# Editing an antibody Fv against phosphocarrier protein HPr

The target is phosphocarrier protein HPr from an unclassified Anaerotruncus.

Target sequence: MKEFHYTIRDELGLHARPASLLVKKAGELSSRIVVVKKGRKVDARRLFGVMSLGIRCGDAIKFKLEGPKEEEEAELLKRFCENTF

Starting heavy (HC) and light (LC) variable domains, each numbered sequentially: VH: QVQLVQSGAEVKKPGASVKVSCRASGYTSNLYMISWVRQAPGQGLEWMGWILGVNGQTDYSQKLQGRVTMTTDTSTNTVYMELRTLQSDDTAVYYCARIEEDEDEGSYILGLDVWGQGTTVTVSS VL: DVVMTQSPLSLPVTLGQPASISCRSSQSLLDSNGNNYLNWFQQGPGQSPRRLIYKASNRSSGVPDRFSGSGSGTDFTLKISRVEAEDVGVYYCMQDDELRFTFGGGTKVEIK

Modelled complex:
């Protein structure tokens, strides 16, 4: 399992557009991906779950990846986050 | 089976507000999202916005931003749409509809699968 | 916002004959996973809308197989293989990408 922390930079937080892009990106990857905020865990492929976290600008969240490509995909996802929200 | 039941018809004067309720039943989780859509007499469907029932997060159409407020009451599985500063061209049937999530494909939406019966709002002097 | 354009606006049809309705979006509705964010709805006289098709080509439960959806990207078609009297009403396409919904203007289907 690989994990990393990320702090949201999008002024509106992880709202519908960036949340949709995250879900689509998670669907392209082979790893099981979980988003964690303050102990709450949701599947990164579940749009309503991701949105239910209420992630705002400046919030710190954690991604957990598990799978054969977890190291490679953790780096890909981290760069995606940096470029998207 | 999910059902959406809306509050009854309303007659309002210009400048008033209206608040329409939509009660959801048959959900197996509290992760539901309700869209509001209106239809003026003889006209097409117009999206107004949506609300995520569990936390009250919303997004509104640009046209209605500033005049519409959607709220949720999780204790009764009810969402509300309030439209303020009514004008005669706000006369319409107001629908709530469920945004269906694709649970098998990990969060794709499948459109508006369940619709309420509609609430007629008439704005007249 | 994404603009949805339907044609024709009015479609008189003969019972038992096929009907075809076109919907075009101002931008592609196809995502990287191969899904098209395009829905079709039917609204009978005095009724709430009913979803016929989701993801461009998937029939909703209880929708007769005479209804089919096709197309990808920006151009989509709803077909009724044999029109029945109960099919009268207005048909709408809708895009739902990124949870910002846009309806087409509608196509009124009438029996001539």
């Amino acid at each position: 399992m690989k994990e990393f922390h990320y702090t949201i930079r999008d002024e509106l937080g992880l709202h519908a557009r960036p949340a949709s892009l995250l879900v689509k990106k998670a669907g392209e990857l082979s790893s099981r991906i979980v988003v964690v905020k303050k102990g709450r865990k949701v599947d990164a492929r579940r749009l309503f779950g991701v949105m239910s976290l209420g992630i705002r600008c400046g919030d710190a969240i954690k991604f957990k990846l598990e799978g054969p490509k977890e190291e490679e995909e953790a780096e890909l996802l981290k760069r995606f986050c940096e470029n998207t929200f | 089976q999910v059902q959406l039941v809306q509050s009854g018809a309303e007659v309002k004067k210009p400048g008033a507000s209206v608040k329409v309720s939509c009660r959801a039943s048959g959900y197996t989780s509290n992760l539901y999202m309700i869209s509001w859509v209106r239809q003026a007499p003889g006209q097409g469907l117009e999206w107004m916005g949506w609300i995520l029932g569990v936390n009250g997060q919303t997004d509104y159409s640009q046209k209605l931003q500033g005049r519409v407020t959607m709220t949720t009451d999780t204790s009764t599985n009810t969402v509300y749409m309030e439209l303020r500063t009514l004008q005669s061209d706000d006369t319409a049937v107001y629908y709530c509809a469920r945004i269906e999530e694709d649970e098998d494909e990990g969060s794709y939406i499948l459109g508006l699968d369940v619709w309420g019966q509609g609430t007629t709002v008439t704005v007249s002097s | 916002d994404v603009v949805m354009t339907q044609s024709p606006l009015s479609l008189p049809v003969t019972l038992g004959q096929p009907a075809s309705i076109s919907c075009r979006s101002s931008q592609s509705l196809l995502d990287s996973n191969g899904n098209n964010y395009l829905n079709w709805f039917q609204q009978g006289p005095g009724q709430s809308p009913r979803r016929l098709i989701y993801k461009a080509s998937n029939r909703s439960s209880g929708v007769p197989d005479r209804f089919s959806g096709s197309g990808s990207g920006t151009d989509f078609t709803l077909k009724i293989s044999r029109v029945e009297a109960e099919d009268v009403g207005v048909y709408y396409c809708m895009q739902d990408d990124e949870l910002r919904f846009t309806f087409g203007g509608g196509t009124k289907v009438e029996i001539k």

All structures and binding effects here are computational predictions, not experimental measurements.

## HC E101I + LC Y37L

HC Glu101, in CDR-H3, packs against target Arg46 and Phe48, forms a salt bridge with Arg46 and hydrogen-bonds to the backbone of Leu47 and Phe48. LC Tyr37, in CDR-L1, rests against target Lys24.

With isoleucine and leucine in their places, predicted affinity falls sharply, and the mutant has no reliable binding pose. Isoleucine cannot reproduce the glutamate's polar bonds, a plausible cause, although the LC edit may contribute. The starting sequence remains the working design.

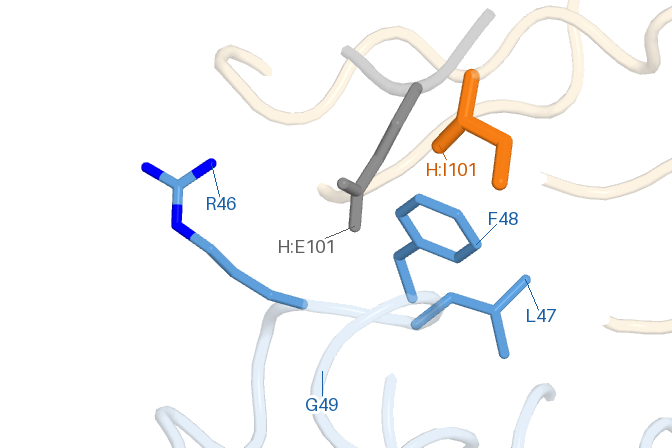
HC E101I beside target Arg46, Leu47, Phe48 and Gly49, with the old side chain gray, the new one orange and target residues blue. Each close-up shows one of several predicted models, with close polar atoms joined by dashes; the discussion ignores those that don't recur across predictions.

## HC L31W + G106K

HC Leu31, in CDR-H1, grazes target Phe48, Gly49 and Ser52, while HC Gly106, in CDR-H3, grazes Val23, Arg45 and Arg46.

The pair is expected to reduce affinity greatly and is dropped. No dependable pose emerges. Tryptophan may be too bulky, or lysine may be unwelcome near the target's arginines.

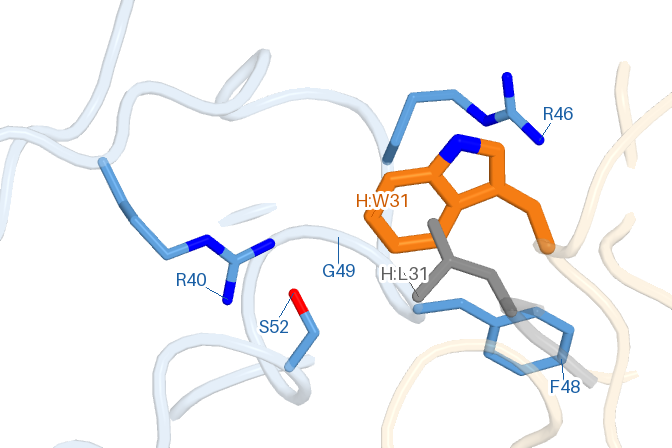
HC L31W with target Arg40, Arg46, Phe48, Gly49 and Ser52.

## HC Q57M + E105P

HC Gln57, in CDR-H2, only brushes target His15 and Met51. HC Glu105, in CDR-H3, has no lasting target contact.

Predicted affinity rises, and this mutant becomes the working design. HC Met57 packs against target Met51, and HC Pro105 lightly touches Gly27. HC Tyr108 gains packing on Ser20 and Leu47, while HC Ser107 loses its backbone-to-backbone hydrogen bond with Arg45. Methionine probably suits its nonpolar neighbor, and proline may reshape the loop, but their contributions cannot be separated.

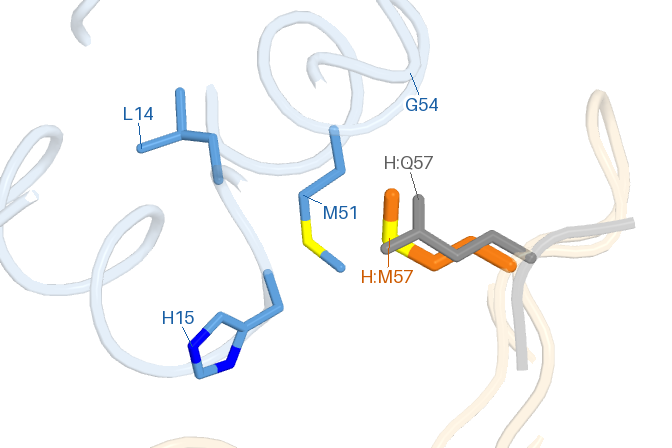
HC Q57M with target Leu14, His15, Met51 and Gly54.

## HC Y108L

HC Tyr108, in CDR-H3, lies against the target's helical residues Ser20, Val23, Lys24 and Leu47.

Leucine here is expected to enhance affinity, and the edit is carried forward. It keeps the same partners, while new packing appears between HC Pro105 and target Arg45, HC Ile109 and Phe48, and LC Ser32 and Glu28. A smaller aliphatic side chain may fit this patch more comfortably and let its neighbors settle closer.

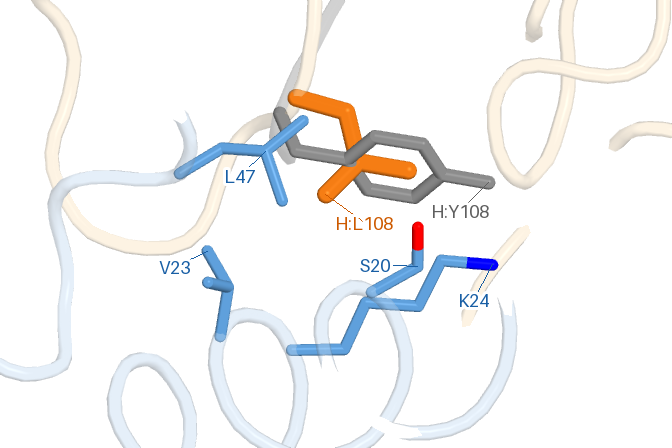
HC Y108L with target Ser20, Val23, Lys24 and Leu47.

## HC M33F + S107F

HC Met33, in CDR-H1, packs against target Phe48 and Met51. HC Ser107, in CDR-H3, now just skims Val23 and Arg45.

Predicted affinity falls steeply with phenylalanine at both positions, so the working design stands. Each ring retains its predecessor's partners, but LC Asn33 loses a hydrogen bond to the target Lys24 backbone, and LC Glu98 loses packing on Ser20. The added bulk may shift the Fv without providing new contacts.

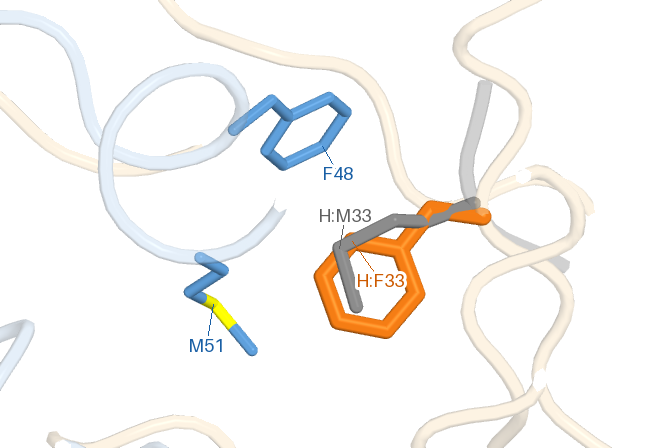
HC M33F with target Phe48 and Met51.

## HC L110S + LC D97L

HC Leu110, in CDR-H3, makes no persistent contact with the target. LC Asp97, in CDR-L3, forms a salt bridge with target Lys24.

Predicted affinity rises, and both edits enter the working design. Neither new residue holds a steady target contact, and LC Ser32 and Asn33 lose their interactions with Glu28 and Lys24. However, HC Glu101 gains packing on target Arg46, and the backbones of HC Asp102 and Glu103 now hydrogen-bond to it. The benefit seems indirect, perhaps a repositioning of CDR-H3 that outweighs the lost salt bridge.

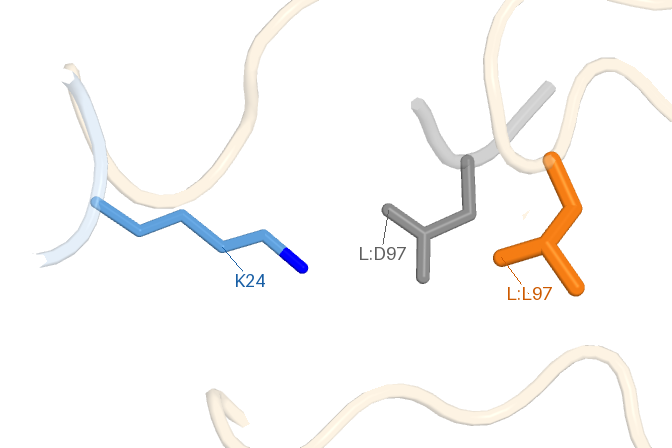
LC D97L with target Lys24.

## HC P105Y + I109L

Within CDR-H3, HC Pro105 packs against target Arg45 and HC Ile109 against Phe48.

These edits are expected to reduce affinity substantially and are not kept. HC Leu109 still meets Phe48, but HC Tyr105 only grazes Gly27. Despite some gains elsewhere, the HC Glu103 backbone bond to target Arg46 disappears, as does a salt bridge between LC Asp31 and target Lys24. Removing proline may relax a useful loop shape.

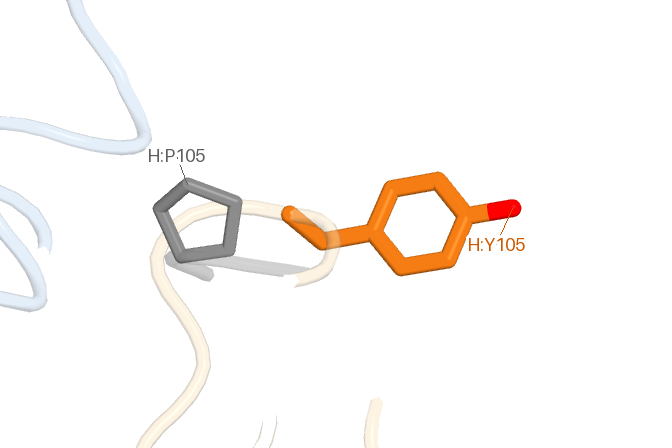
HC P105Y, with the earlier binder superposed on the mutant's pose and no target residue near enough to draw.

## HC E101I

The isoleucine edit now appears alone. In the working design, HC Glu101 still pairs with target Arg46, packs against Arg46 and Phe48, and bonds to the Leu47 and Phe48 backbone.

Predicted affinity falls drastically, and glutamate stays. The mutant has no credible pose, so this edit alone suffices to disrupt the modelled complex. The likely reason is that a carboxylate can both balance arginine's charge and accept hydrogen bonds from backbone amides, whereas a hydrocarbon does neither.

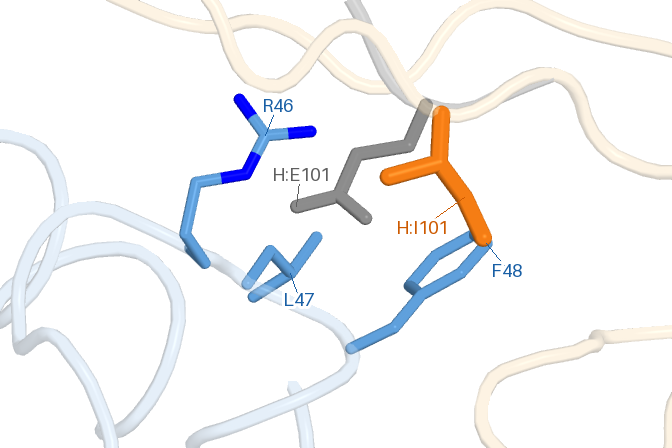
HC E101I superposed on the working design's pose, with target Arg46, Leu47 and Phe48.

## HC L52I + E103F

HC Leu52, in CDR-H2, packs against target Met51 and Ser52. HC Glu103, in CDR-H3, bonds to Arg46 through its backbone.

The mutant is set aside because predicted affinity falls by a wide margin. HC Ile52 keeps only Met51, and HC Phe103 packs on Arg46 instead of bonding to it. HC Leu31 gains packing on Phe48, but HC Met33 loses Met51, and HC Glu101 and Asp102 lose their packing and backbone bond, respectively, with Arg46. The new packing apparently cannot repay these losses.

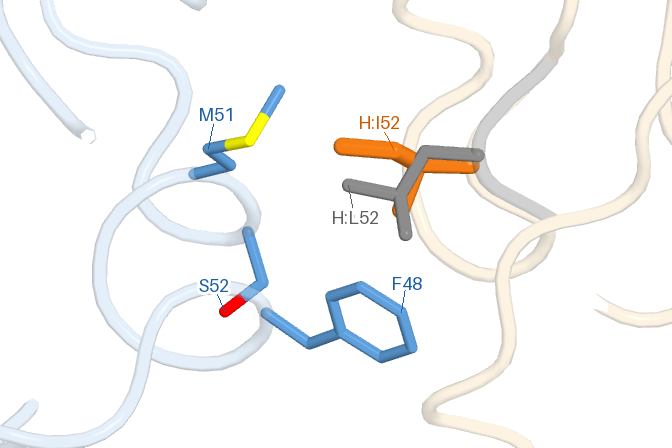
HC L52I with target Phe48, Met51 and Ser52.

## HC M33Y + I109F

HC Met33 and Ile109 both contact target Phe48, with Met33 also reaching Met51.

Introducing tyrosine and phenylalanine is expected to reduce affinity severely, and neither is retained. The pose becomes uncertain. Aromatic rings can pack well with phenylalanine, but here they may crowd a space that slimmer side chains already fill.

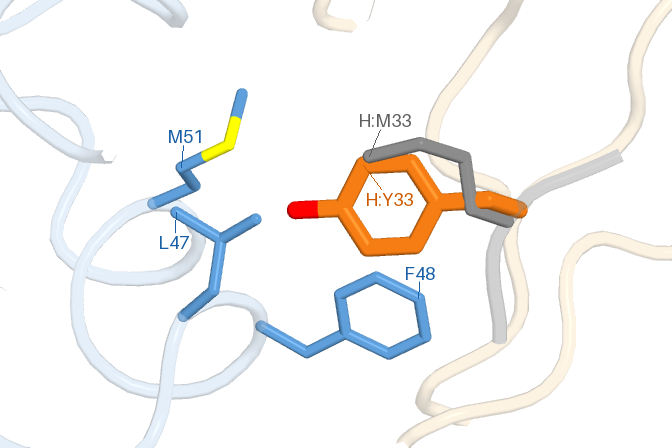
HC M33Y with target Leu47, Phe48 and Met51.

## LC N33T + E98F

LC Asn33, in CDR-L1, lightly touches target Lys24 and Glu28, and LC Glu98, in CDR-L3, brushes Arg17.

Predicted affinity falls markedly, leaving the working design unchanged. Yet LC Phe98 packs against Arg17, Ser20 and Leu21, and LC Leu99 gains Met51. LC Thr33 only skims Glu28, and the HC Glu103 backbone bond to Arg46 is lost. Removing an acid near Arg17 may be costly, but the contacts do not clearly explain so large a drop.

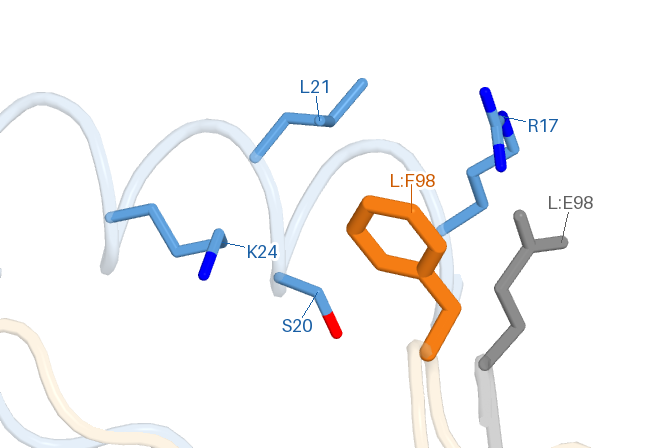
LC E98F with target Arg17, Ser20, Leu21 and Lys24.

## HC L31Q + N55T

HC Leu31 sits loosely beside target Phe48, Gly49 and Ser52. HC Asn55, in CDR-H2, hydrogen-bonds to the backbone of Met51 and Ser52.

A large fall in predicted affinity rules this pair out. HC Gln31 keeps the same faint contacts, while HC Thr55 packs on Ser52 without the hydrogen bonds. Threonine probably cannot reach the backbone as asparagine's amide does, though the glutamine may also carry a cost.

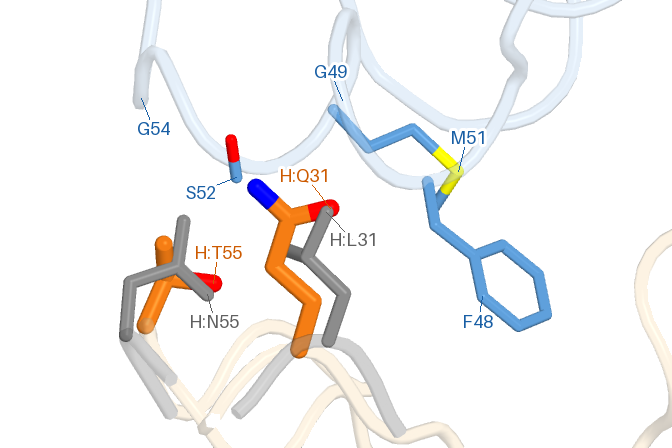
HC N55T and L31Q with target Phe48, Gly49, Met51, Ser52 and Gly54.

## HC M57I + P105E

HC Met57 packs against target Met51, and HC Pro105, here reverting to glutamate, against Arg45.

The combination is expected to reduce affinity considerably and is discarded. Both new residues merely graze those partners. HC Leu52 gains Phe48, but the HC Asp102 and Glu103 backbone bonds to Arg46 vanish, along with the LC Asp31 salt bridge to Lys24. As with tyrosine at HC 105, the losses suggest that proline helps organize CDR-H3.

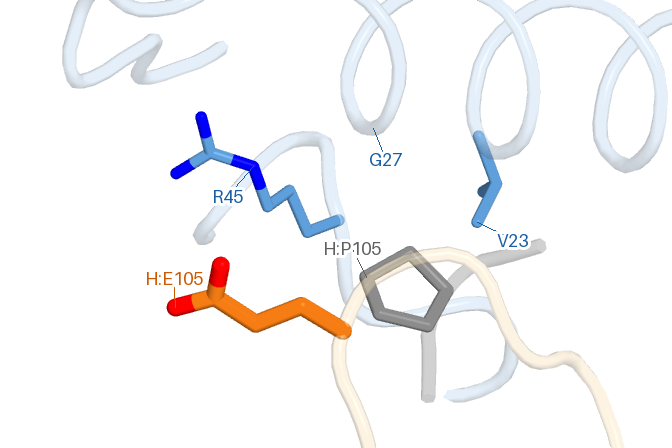
HC P105E with target Val23, Gly27 and Arg45.

## HC E101P

Proline replaces HC Glu101, the acid that engages target Arg46 and the backbone of Leu47 and Phe48.

Predicted affinity again falls sharply, so glutamate is retained. HC Pro101 packs on Phe48 but makes none of the polar bonds. Although CDR-L1 gains hydrogen bonds, HC Met33, Glu103 and Leu108 lose contacts with target Met51, Arg46 and Leu47, respectively. Together with the isoleucine result, this suggests that packing alone is insufficient here.

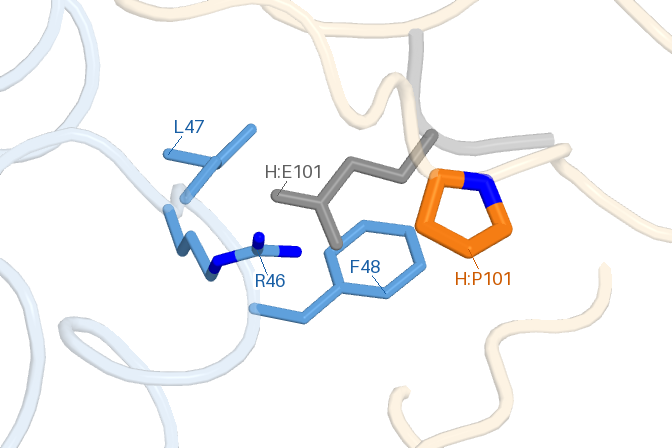
HC E101P with target Arg46, Leu47 and Phe48.

## HC I99E + E101I

These edits exchange two CDR-H3 residues: HC Ile99, which packs against target Phe48, and HC Glu101, the partner of Arg46.

The exchange is expected to reduce affinity heavily and is not adopted. No trustworthy pose results. An acid placed nearby does not rescue E101I, suggesting that the carboxylate's location matters more than the loop's net charge.

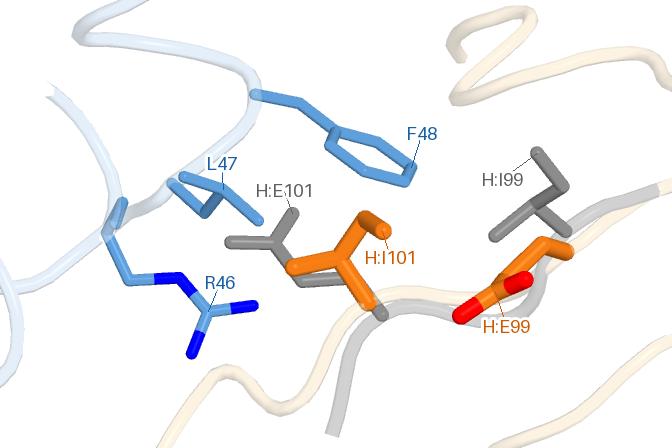
HC E101I and I99E superposed on the working design's pose, with target Arg46, Leu47 and Phe48.

## HC M57S + G106W

HC Met57 lies against target Met51, while HC Gly106 now has only a faint contact with Lys24.

Predicted affinity falls far below that of the working design, which is kept. HC Ser57 scarcely reaches Met51. HC Trp106 packs on Gly27 and HC Leu52 gains Phe48, but HC Trp50 loses Ala16 and HC Leu108 loses Leu47. Serine may be too short, and replacing glycine may distort the loop.

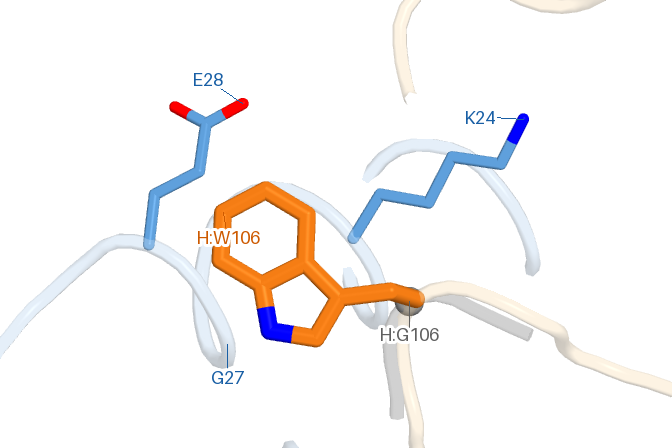
HC G106W with target Lys24, Gly27 and Glu28.

## HC I99Y + LC D31N

HC Ile99 packs against target Phe48, and LC Asp31, in CDR-L1, forms a salt bridge with target Lys24.

This mutant's predicted affinity falls a long way, and it is passed over. The Fv adopts a different pose, with HC Tyr99 packing on Phe48 and hydrogen-bonding to Arg46, and LC Asn31 bonding to the Arg45 backbone. Added bulk, lost charge or both may destabilize the earlier arrangement.

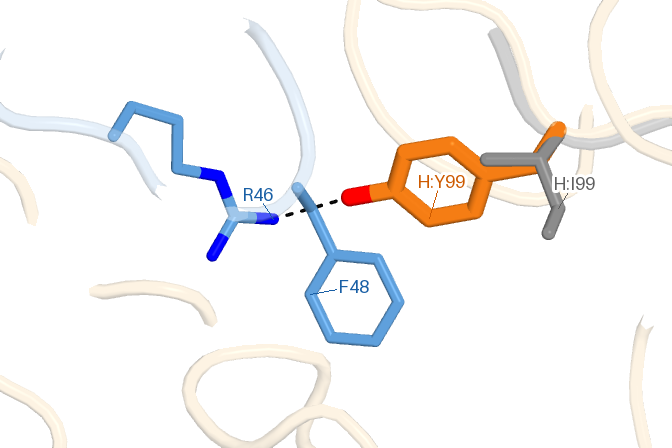
HC I99Y with target Arg46 and Phe48, the earlier binder superposed on the mutant's pose.

## HC M33W + M57V

Both HC methionines pack against target Met51, and Met33 also contacts Phe48.

Replacing them is expected to reduce affinity strongly, so both stay. HC Trp33 packs on Leu47 and Phe48, while HC Val57 hardly reaches Met51. The LC gains contacts with Glu28 and Ala16, but HC Ile99 and Ile109 both lose Phe48. The large ring may displace these isoleucines, and valine seems too short to stand in for methionine.

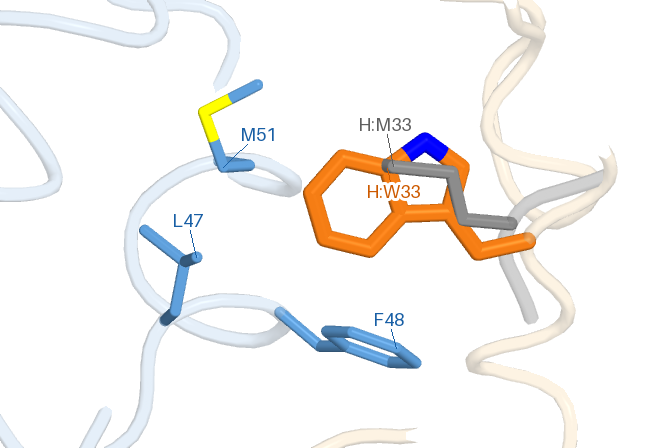
HC M33W with target Leu47, Phe48 and Met51.

## The resulting design

The best design carries HC Q57M + E105P + Y108L + L110S and LC D97L. Its predicted affinity is far above that of the start, and its interface is modelled with confidence.

Final sequence: VH: QVQLVQSGAEVKKPGASVKVSCRASGYTSNLYMISWVRQAPGQGLEWMGWILGVNGMTDYSQKLQGRVTMTTDTSTNTVYMELRTLQSDDTAVYYCARIEEDEDPGSLISGLDVWGQGTTVTVSS VL: DVVMTQSPLSLPVTLGQPASISCRSSQSLLDSNGNNYLNWFQQGPGQSPRRLIYKASNRSSGVPDRFSGSGSGTDFTLKISRVEAEDVGVYYCMQDLELRFTFGGGTKVEIK

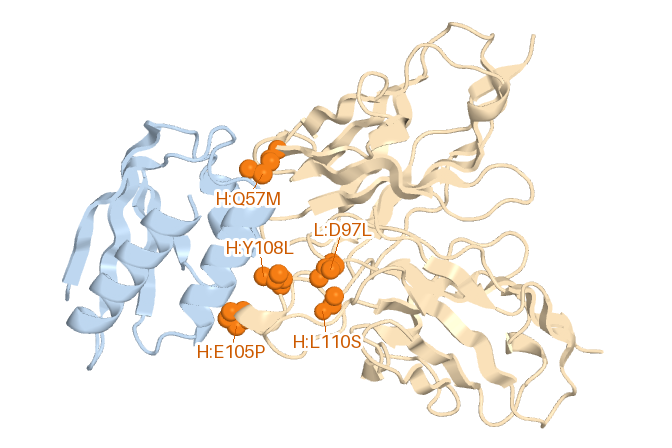
The final complex, with the target pale blue, the binder pale orange and side chains that differ from the start as orange spheres.

## What this target wants from a binder

The predictions favor glutamate at HC 101, engaging target Arg46 and the Leu47 and Phe48 backbone, supported by backbone bonds from HC 102 and 103. They also favor leucine over tyrosine at HC 108, against target Ser20, Val23, Lys24 and Leu47. These two preferences rest on single edits, while the others are inferred from paired edits and contacts.

Target Phe48 and Met51 appear to suit close nonpolar packing: HC Met33, Ile99 and Ile109 around Phe48, and HC Met33, Trp50, Leu52 and Met57 around Met51. The favored design also places HC Asn55 against the target Met51 and Ser52 backbone, HC Pro105 against Arg45, LC Leu99 against Leu47 and LC Asp31 opposite Lys24.

The predictions argue against removing the HC 101 carboxylate, introducing aromatic rings at HC 33, shortening HC Met57, or replacing HC Pro105 or Gly106. Extra packing at the edge of the site is a poor trade when the bonds to target Arg46 are lost with it.